Q: The target is a MarR family winged helix-turn-helix transcriptional regulator from Clostridiaceae, and the binder is a 75-residue minibinder. How does the starting design sit?
Target sequence: MERSDLIQQFSDTREKQVKALFGSLVILNNQLQTLFSQFDSEVTLKQFVLMTMIKEEKEGLTYTQAGKLMGYSRQNAKKLVTTLEEKGLGQVVSSEKDSRAARILPTKLFWEYFDDIQILHQKMLKSLFLSYTDEELKQFFQLFMRLYHGMELFEKEIRGGN
Starting binder sequence: LLSKLLKLMDEVDDEISEILAPIIAILYFVRYFSSSSSSSSSEEEELAKEILEEMAEDFGEVGEKLKAFIEEIIE

In silico complex, binder last:
Amino acid sequence: MERSDLIQQFSDTREKQVKALFGSLVILNNQLQTLFSQFDSEVTLKQFVLMTMIKEEKEGLTYTQAGKLMGYSRQNAKKLVTTLEEKGLGQVVSSEKDSRAARILPTKLFWEYFDDIQILHQKMLKSLFLSYTDEELKQFFQLFMRLYHGMELFEKEIRGGN
Amino acid sequence: LLSKLLKLMDEVDDEISEILAPIIAILYFVRYFSSSSSSSSSEEEELAKEILEEMAEDFGEVGEKLKAFIEEIIE
């Protein structure tokens, strides 16, 4: 086997793995959303994740904060918040000095949603990783967190390709 | 605790904010799944630093400043 054939083979493997990992991020996210919707008839997975953040902030979250935390634009975060309001799970309040910093706060119905559901959420999450040893999970965690740096590089490439 | 990091996220420039946002989001999510209430500030601090170290391979000086801010908030 010539050196050029080995270089080509390794390059093809890396490219295939990158494509598979990228596609899997999208597909696994879609599968998680579908499974969550079969389990929970009141909220979507995205709504649930935002609610876990709202739950911890007694002064509420702004649309900009929600967008940054969720990885969304402010406009997309506003759509998500509006849906929570329509379901009665959130209430947007403005300051008396006009709504420069409108914030979403939990409602009574919001808190009732969390009654008795947290234990089931914990069980479901634990099952997702049962096939990993502790050492495998540690390595996966470290490598997966590094992908956030990769997202920053990806963003620079998009902006630099301008 | 997390409220202070959230406030810091609003006060810094966009580059630093983009580093902070996923850390804060992950900490909120982890807190939800933690059964014991008093998710200690030291546990959250350690997780935040670990995530930052993996994210910020070349964030040298910025990364060290963020670790220091996280430590200061925990007191």

A: Both the structures and the binding outcomes here are predictions computed from models of the target and binder together, not measurements. The binder presents three helices. On helix 1, binder Leu6 packs against target Glu57, Leu61, Gln65 and Leu69, while binder Asp10 hydrogen-bonds to target Gln65. Helix 2 runs through the middle: binder Tyr28 and Arg31 meet target Glu56, and Tyr28 also reaches target Met53, Glu57 and Leu69. Binder Tyr32 and Phe33 fill a pocket lined by target Phe48 and His121. Helix 3 covers target Phe141, Gln142, Met145, Arg146 and Tyr148, and its Phe59 packs on target Glu152.

Q: Take Asp14 to Glu and Ile24 to Val on helix 2, with Phe59 to Glu on helix 3. What happens?

A: This mutant is expected to bind about as well as the parent sequence, which stays unchanged. Binder Glu14 gains a salt bridge with target Lys68, and Val24 keeps Ile24's packing on target Leu69. Glu59 gives up Phe59's packing on target Glu152 for a hydrogen bond to target His149. It also puts two negative charges close together, at binder Glu59 and target Glu152, which may offset the gains.

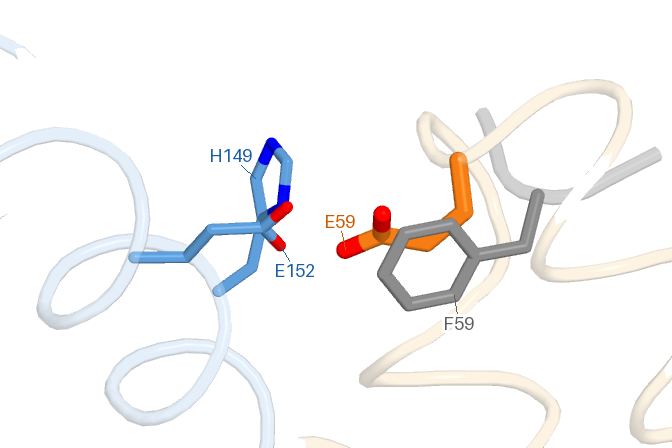
Binder Phe59 to Glu near target His149 and Glu152, with the old side chain gray, the new one orange and the target's residues blue. The close-ups each come from a single predicted structure, whose polar contacts are dashed; the discussion ignores those that don't recur across predictions.

Q: On helix 1, what about Leu6 to Tyr with Asp10 to Gly?

A: The mutant is expected to be a much weaker binder, so neither substitution is kept. Tyr6 still packs on target Glu57, Leu61 and Gln65 and adds a hydrogen bond to Gln65, but it loses target Leu69. Gly10 makes no steady contact where Asp10 had hydrogen-bonded to target Gln65. Glycine has no side chain to replace that bond, which may contribute, though the two changes can't be separated.

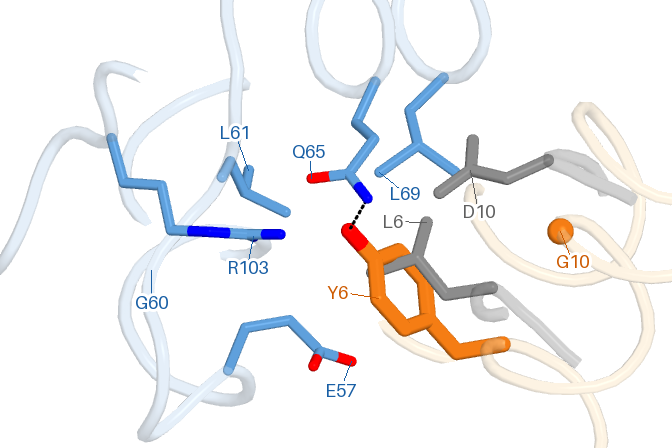
Binder Leu6 to Tyr and Asp10 to Gly, beside target Glu57, Leu61, Gln65 and Leu69.

Q: And Leu6 to Arg on helix 1, with Ala25 to Ser and Tyr32 to His on helix 2?

A: A weaker binder is expected, and the parent sequence stands. Arg6 forms a salt bridge with target Glu57 but loses Leu6's packing on target Leu61, Gln65 and Leu69. The side chain of Ser25 hydrogen-bonds to the backbone of target Leu69. His32 keeps much of Tyr32's packing but loses its contact and hydrogen bond with target His121. A likely factor is the exchange of a greasy side chain for a charged one at position 6.

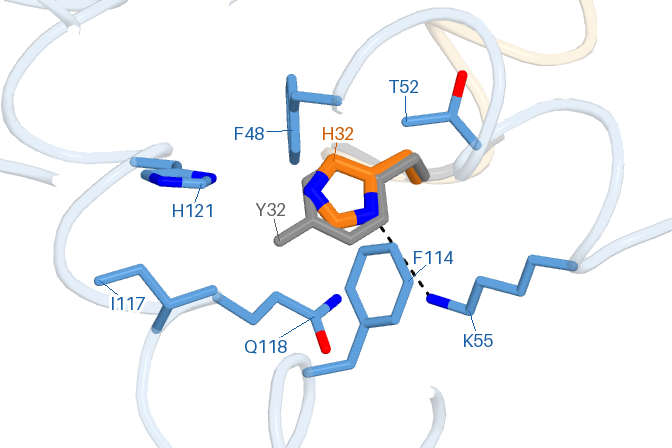
Binder Tyr32 to His in the pocket formed by target Phe48, Thr52, Phe114, Gln118 and His121.

Q: Next come Phe29 to Leu on helix 2 and Phe59 to Glu on helix 3. How does that pair do?

A: It is expected to be a stronger binder, so Leu29 and Glu59 both enter the parent sequence. Phe29 had packed on target Val49 alone; Leu29 packs on Val49 and Thr52. Glu59 has no steady target contact here. The smaller leucine may fit this spot better, but no mutant tests it alone.

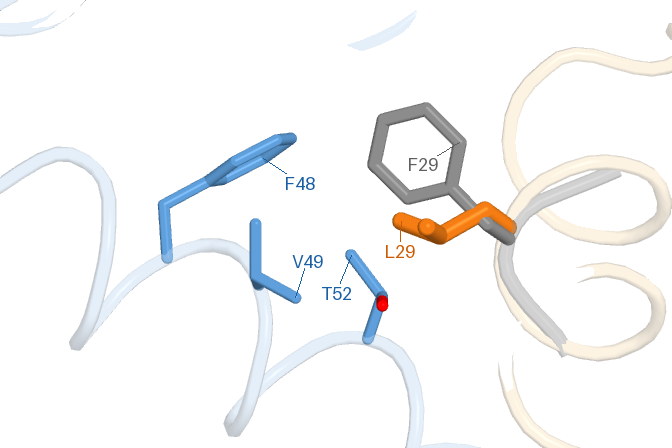
Binder Phe29 to Leu beside target Phe48, Val49 and Thr52.

Q: With those two carried forward, what of Leu6 to Arg, Arg31 to Phe and Tyr32 to Ile?

A: Binding is expected to be much weaker, and the parent sequence is retained. The model gives no reliable placement for this mutant, so its new contacts can't be read. At stake were Leu6's greasy packing, Arg31's salt bridge with target Glu56, and Tyr32's packing and hydrogen bonds around target Gln118 and His121. Phenylalanine has no charge to pair with Glu56, one plausible part of the loss.

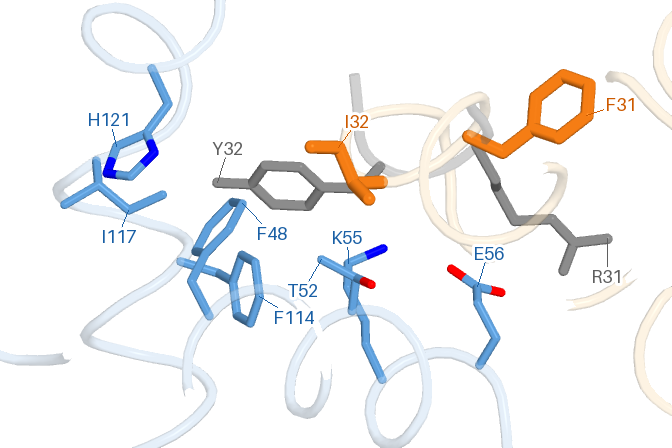
Binder Tyr32 to Ile and Arg31 to Phe, shown with target Phe48, Thr52, Glu56, Phe114 and His121.

Q: Try Leu29 to Glu on helix 2, plus Glu54 to Leu and Asp58 to Trp on helix 3.

A: No real change is expected, and the parent sequence stays. Glu29 swaps packing on target Val49 and Thr52 for a hydrogen bond to Thr52. Leu54 packs on target Phe141 and Gln142 but drops Glu54's salt bridge with target Arg146. Trp58 packs on target Arg146 and His149, which Asp58 had hardly reached. Gains and losses may simply cancel.

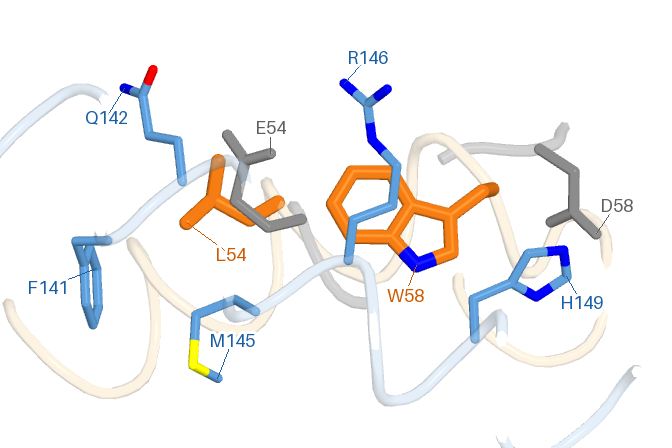
Binder Glu54 to Leu and Asp58 to Trp near target Phe141, Gln142, Met145, Arg146 and His149.

Q: What about Ala25 to Pro and Tyr32 to Lys on helix 2, with Met55 to Phe on helix 3?

A: The prediction is a much weaker binder, and none of the three is kept. Again the modeled pose is too uncertain to show what replaces the old contacts: Ala25 on target Leu69, Tyr32 in its pocket, and Met55 on target Tyr148. Proline tends to disrupt a helix when placed within one, so Pro25 is a reasonable suspect, but not an isolated one.

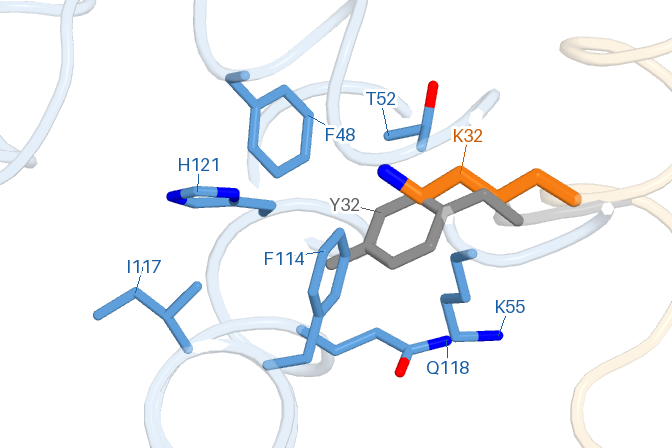
Binder Tyr32 to Lys among target Phe48, Thr52, Phe114, Gln118 and His121.

Q: Consider Ile24 to Leu on helix 2, with Leu47 to Pro and Ile51 to Thr on helix 3.

A: This mutant is expected to be a far weaker binder, so the parent sequence holds. Leu24 still packs on target Leu69. On helix 3, however, Pro47 and Thr51 have no steady contacts, where Leu47 had packed on target Phe141 and Ile51 on Phe141 and Met145. The unchanged Glu54 also loses target Gln142, Met145 and Arg146. A helix disturbed by proline would fit that wider loss.

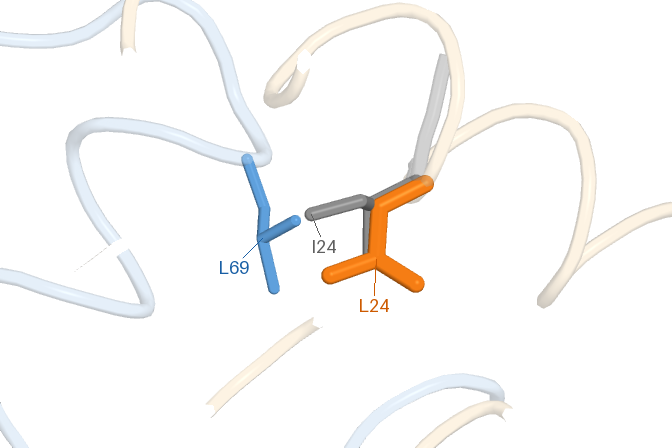
Binder Ile24 to Leu against target Leu69.

Q: Now Leu6 to Arg, Tyr28 to Ile and Leu29 to Phe, across helices 1 and 2?

A: It is expected to be a weaker binder, and the parent sequence remains. Arg6 bonds to target Glu57 and to the backbone of Glu56, but gives up target Leu61, Gln65 and Leu69. Ile28 still packs on target Met53 and Glu56, yet loses Tyr28's hydrogen bond to Glu57. Phe29 packs on target Val49 and Met53 rather than Val49 and Thr52. Isoleucine's side chain can't hydrogen-bond, which may be part of the cost.

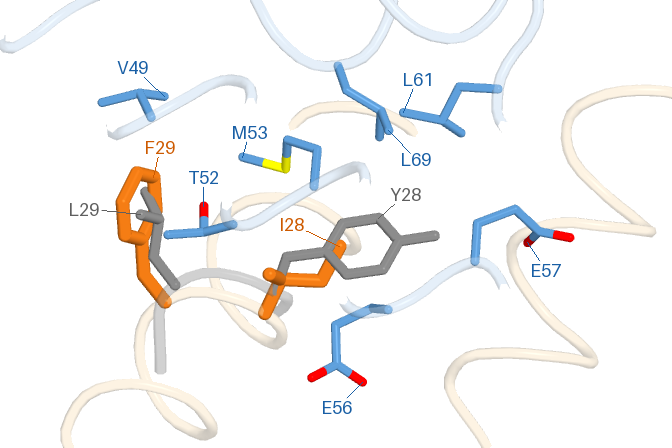
Binder Tyr28 to Ile and Leu29 to Phe beside target Val49, Thr52, Met53, Glu56 and Glu57.

Q: How do Leu2 to Lys, Leu6 to Gln and Leu29 to Lys fare?

A: Expect a much weaker binder; all three are dropped. The mutant has no dependable modeled pose. In the parent sequence, Leu2 makes only slight contact with target Glu57, whereas Leu6 and Leu29 pack on target residues. Replacing those two greasy side chains with polar or charged ones probably costs packing.

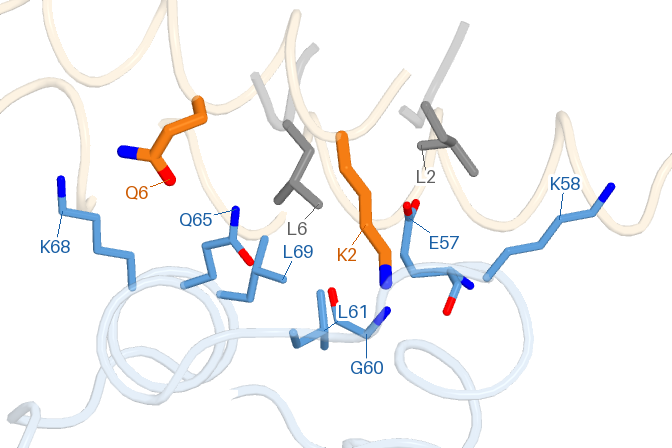
Binder Leu6 to Gln and Leu2 to Lys, laid onto the earlier design's pose near target Glu57, Leu61, Gln65 and Leu69.

Q: On helix 2, what do Ile24 to Val and Arg31 to Lys do?

A: Little difference is expected, so the parent sequence is unchanged. Val24 still packs on target Leu69. Lys31 still packs on target Glu56, although Arg31's salt bridge is no longer seen. Keeping a positive charge beside Glu56 may be enough.

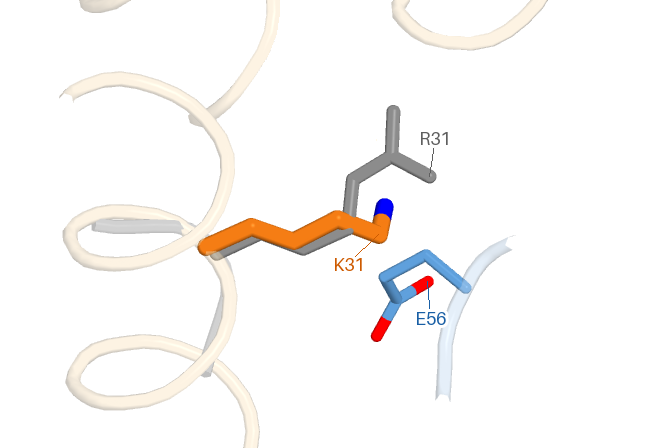
Binder Arg31 to Lys beside target Glu56.

Q: And Glu18 to Ala on helix 2 with Glu57 to Asp on helix 3?

A: This mutant should bind about equally well, and the parent sequence stays. Glu18 had a salt bridge with target Arg159 but also sat near the like charge of target Glu155; Ala18 has neither. Asp57 barely reaches target His149, whereas binder Glu57 had paired with target Arg146. At position 18, lost attraction and relieved repulsion may balance.

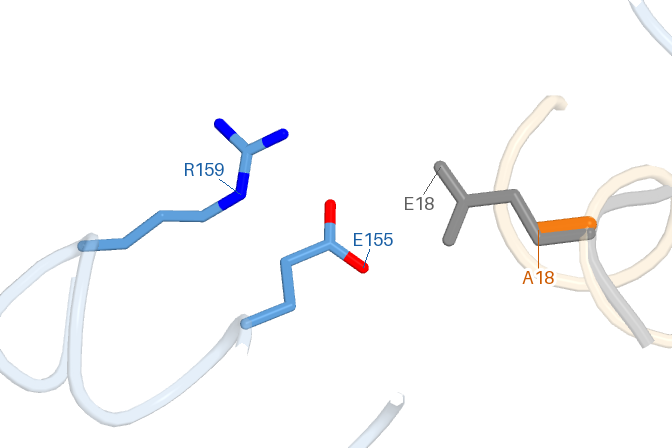
Binder Glu18 to Ala near target Glu155 and Arg159.

Q: What about Leu6 to Glu, Ile26 to Leu and Tyr28 to His?

A: The mutant is expected to be a much weaker binder and isn't carried forward. Binder Glu6 loses Leu6's packing and faces target Glu57, also negative. Leu26 packs on target Tyr148 just as Ile26 did. His28 keeps target Met53 and Glu56 but loses Leu69 and both the packing and hydrogen bond at Glu57. Repulsion between the two glutamates is a likely contributor.

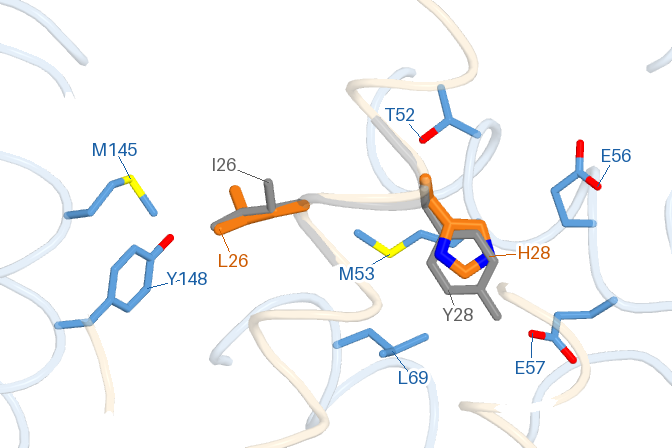
Binder Tyr28 to His and Ile26 to Leu near target Met53, Glu56, Glu57, Leu69 and Tyr148.

Q: Then Leu29 to Tyr on helix 2 with Ile51 to Leu on helix 3?

A: A weaker binder is expected, leaving the parent sequence in place. Tyr29 keeps target Thr52, loses Val49 and hydrogen-bonds to target His121. The neighboring binder Tyr32 loses its own hydrogen bond to His121, and Phe33 loses both its packing on target Phe48 and its backbone hydrogen bond to Gln122. Leu51 keeps Ile51's contacts. The larger tyrosine may disturb its neighbors.

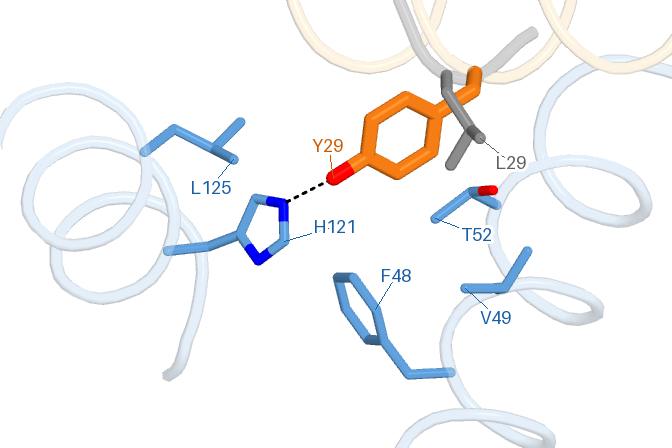
Binder Leu29 to Tyr near target Val49, Thr52 and His121.

Q: Take Ala25 to Leu on helix 2, with Glu57 to Tyr and Asp58 to Asn on helix 3.

A: The prediction is essentially level, and the parent sequence is kept. Leu25 packs on target Val49 and Met53 instead of Leu69. Tyr57 replaces a salt bridge to target Arg146 with packing on Arg146 and His149, and its backbone hydrogen-bonds to His149. Asn58 has no steady contact. New packing may make up for the lost charge pair.

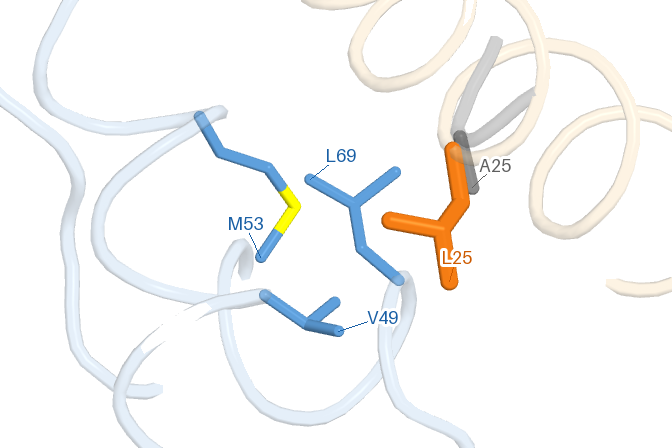
Binder Ala25 to Leu beside target Val49, Met53 and Leu69.

Q: What follows from Asp10 to Asn on helix 1 and Ser17 to Trp on helix 2?

A: It is expected to be a weaker binder, so both are set aside. Asn10 only grazes target Thr64 and Lys68, losing Asp10's hydrogen bond and packing at Gln65. Trp17 packs on target Lys68, where Ser17 had hydrogen-bonded. These lost polar contacts may matter more than the added bulk.

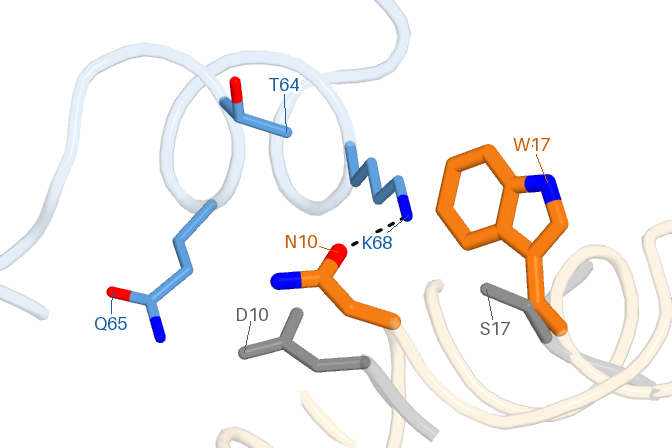
Binder Asp10 to Asn and Ser17 to Trp near target Thr64, Gln65 and Lys68.

Q: Now Leu2 to Ser, Glu18 to Asp and Asp58 to Tyr?

A: Binding is expected to be about the same, and the parent sequence stays. Ser2 touches target Glu57 as lightly as Leu2 did, and Asp18 has no steady contact. Tyr58 packs on target Arg146 and His149 and hydrogen-bonds to Arg146, but binder Glu57 loses its salt bridge with that same arginine. That exchange may explain the level result.

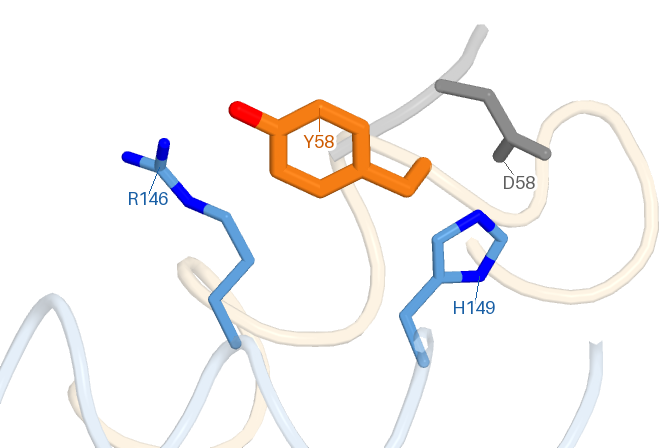
Binder Asp58 to Tyr near target Arg146 and His149.

Q: And on helix 3, Glu54 to Ile, Met55 to Ile and Asp58 to Tyr together?

A: This mutant is expected to be a stronger binder, and all three substitutions join the parent sequence. Ile54 gives up Glu54's salt bridge with target Arg146 but packs on Phe141, Gln142, Met145 and Arg146. Ile55 keeps Met55's packing on target Tyr148. Tyr58 again packs on target Arg146 and His149 and hydrogen-bonds to Arg146. Greasy Ile54 may suit Phe141 and Met145 better than a charge does, though the three changes arrive together.

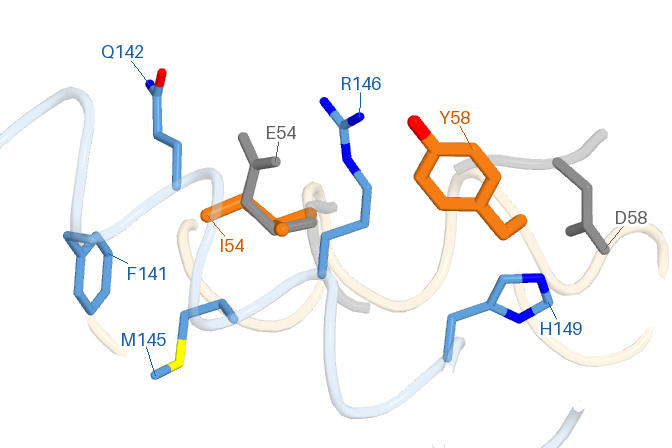
Binder Glu54 to Ile and Asp58 to Tyr near target Phe141, Gln142, Met145, Arg146 and His149.

Q: Which design is the best overall?

A: It is this last mutant, predicted to bind better than the starting design. It differs from the start by Phe29 to Leu, Glu54 to Ile, Met55 to Ile, Asp58 to Tyr and Phe59 to Glu.
Final binder sequence: LLSKLLKLMDEVDDEISEILAPIIAILYLVRYFSSSSSSSSSEEEELAKEILEIIAEYEGEVGEKLKAFIEEIIE

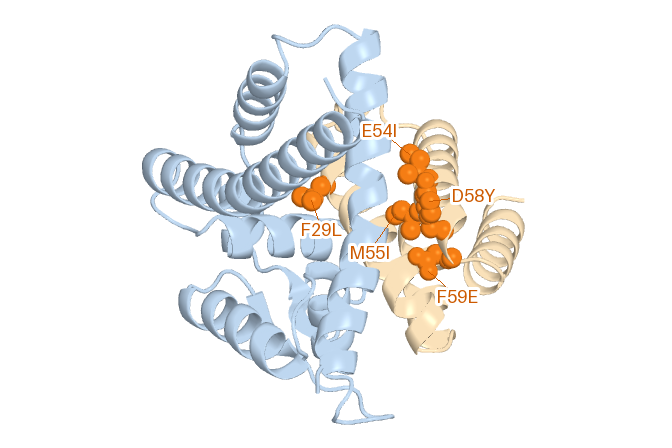
The whole final complex, with the target pale blue, the binder pale orange and the side chains that differ from the start as orange spheres.

Q: So what does this target want from a binder?

A: The predictions favor a greasy helix 1 anchor: leucine at position 6, against target Leu61 and its neighbors. Tyrosine, arginine, glutamine and glutamate there all appear in weaker mutants, always alongside other changes. Aspartate at position 10 suits target Gln65; glycine and asparagine both coincide with losses.

On helix 2, the predictions favor tyrosine at 28 and 32, which can pack and hydrogen-bond at once. Every replacement tried at either position falls in a weaker mutant, though never alone. Position 31 seems to want a positive charge facing target Glu56, since lysine is tolerated. Leucine is the best choice seen at 29, with some doubt: glutamate holds level in one combination, while phenylalanine, tyrosine and lysine appear in weaker ones. Position 24 accepts valine, and position 18 looks permissive.

On helix 3, isoleucine at 51 and 54 covers target Phe141, and an aromatic residue at 58 can reach target Arg146 and His149. The gain at 54 isn't isolated, and leucine there, in other company, brings none. Tyrosine at 58 doesn't help in every combination.

What to avoid, on these predictions, is proline within helices 2 and 3, a negative charge at position 6 near target Glu57, and trading the central tyrosines for side chains that lose their hydrogen bonds.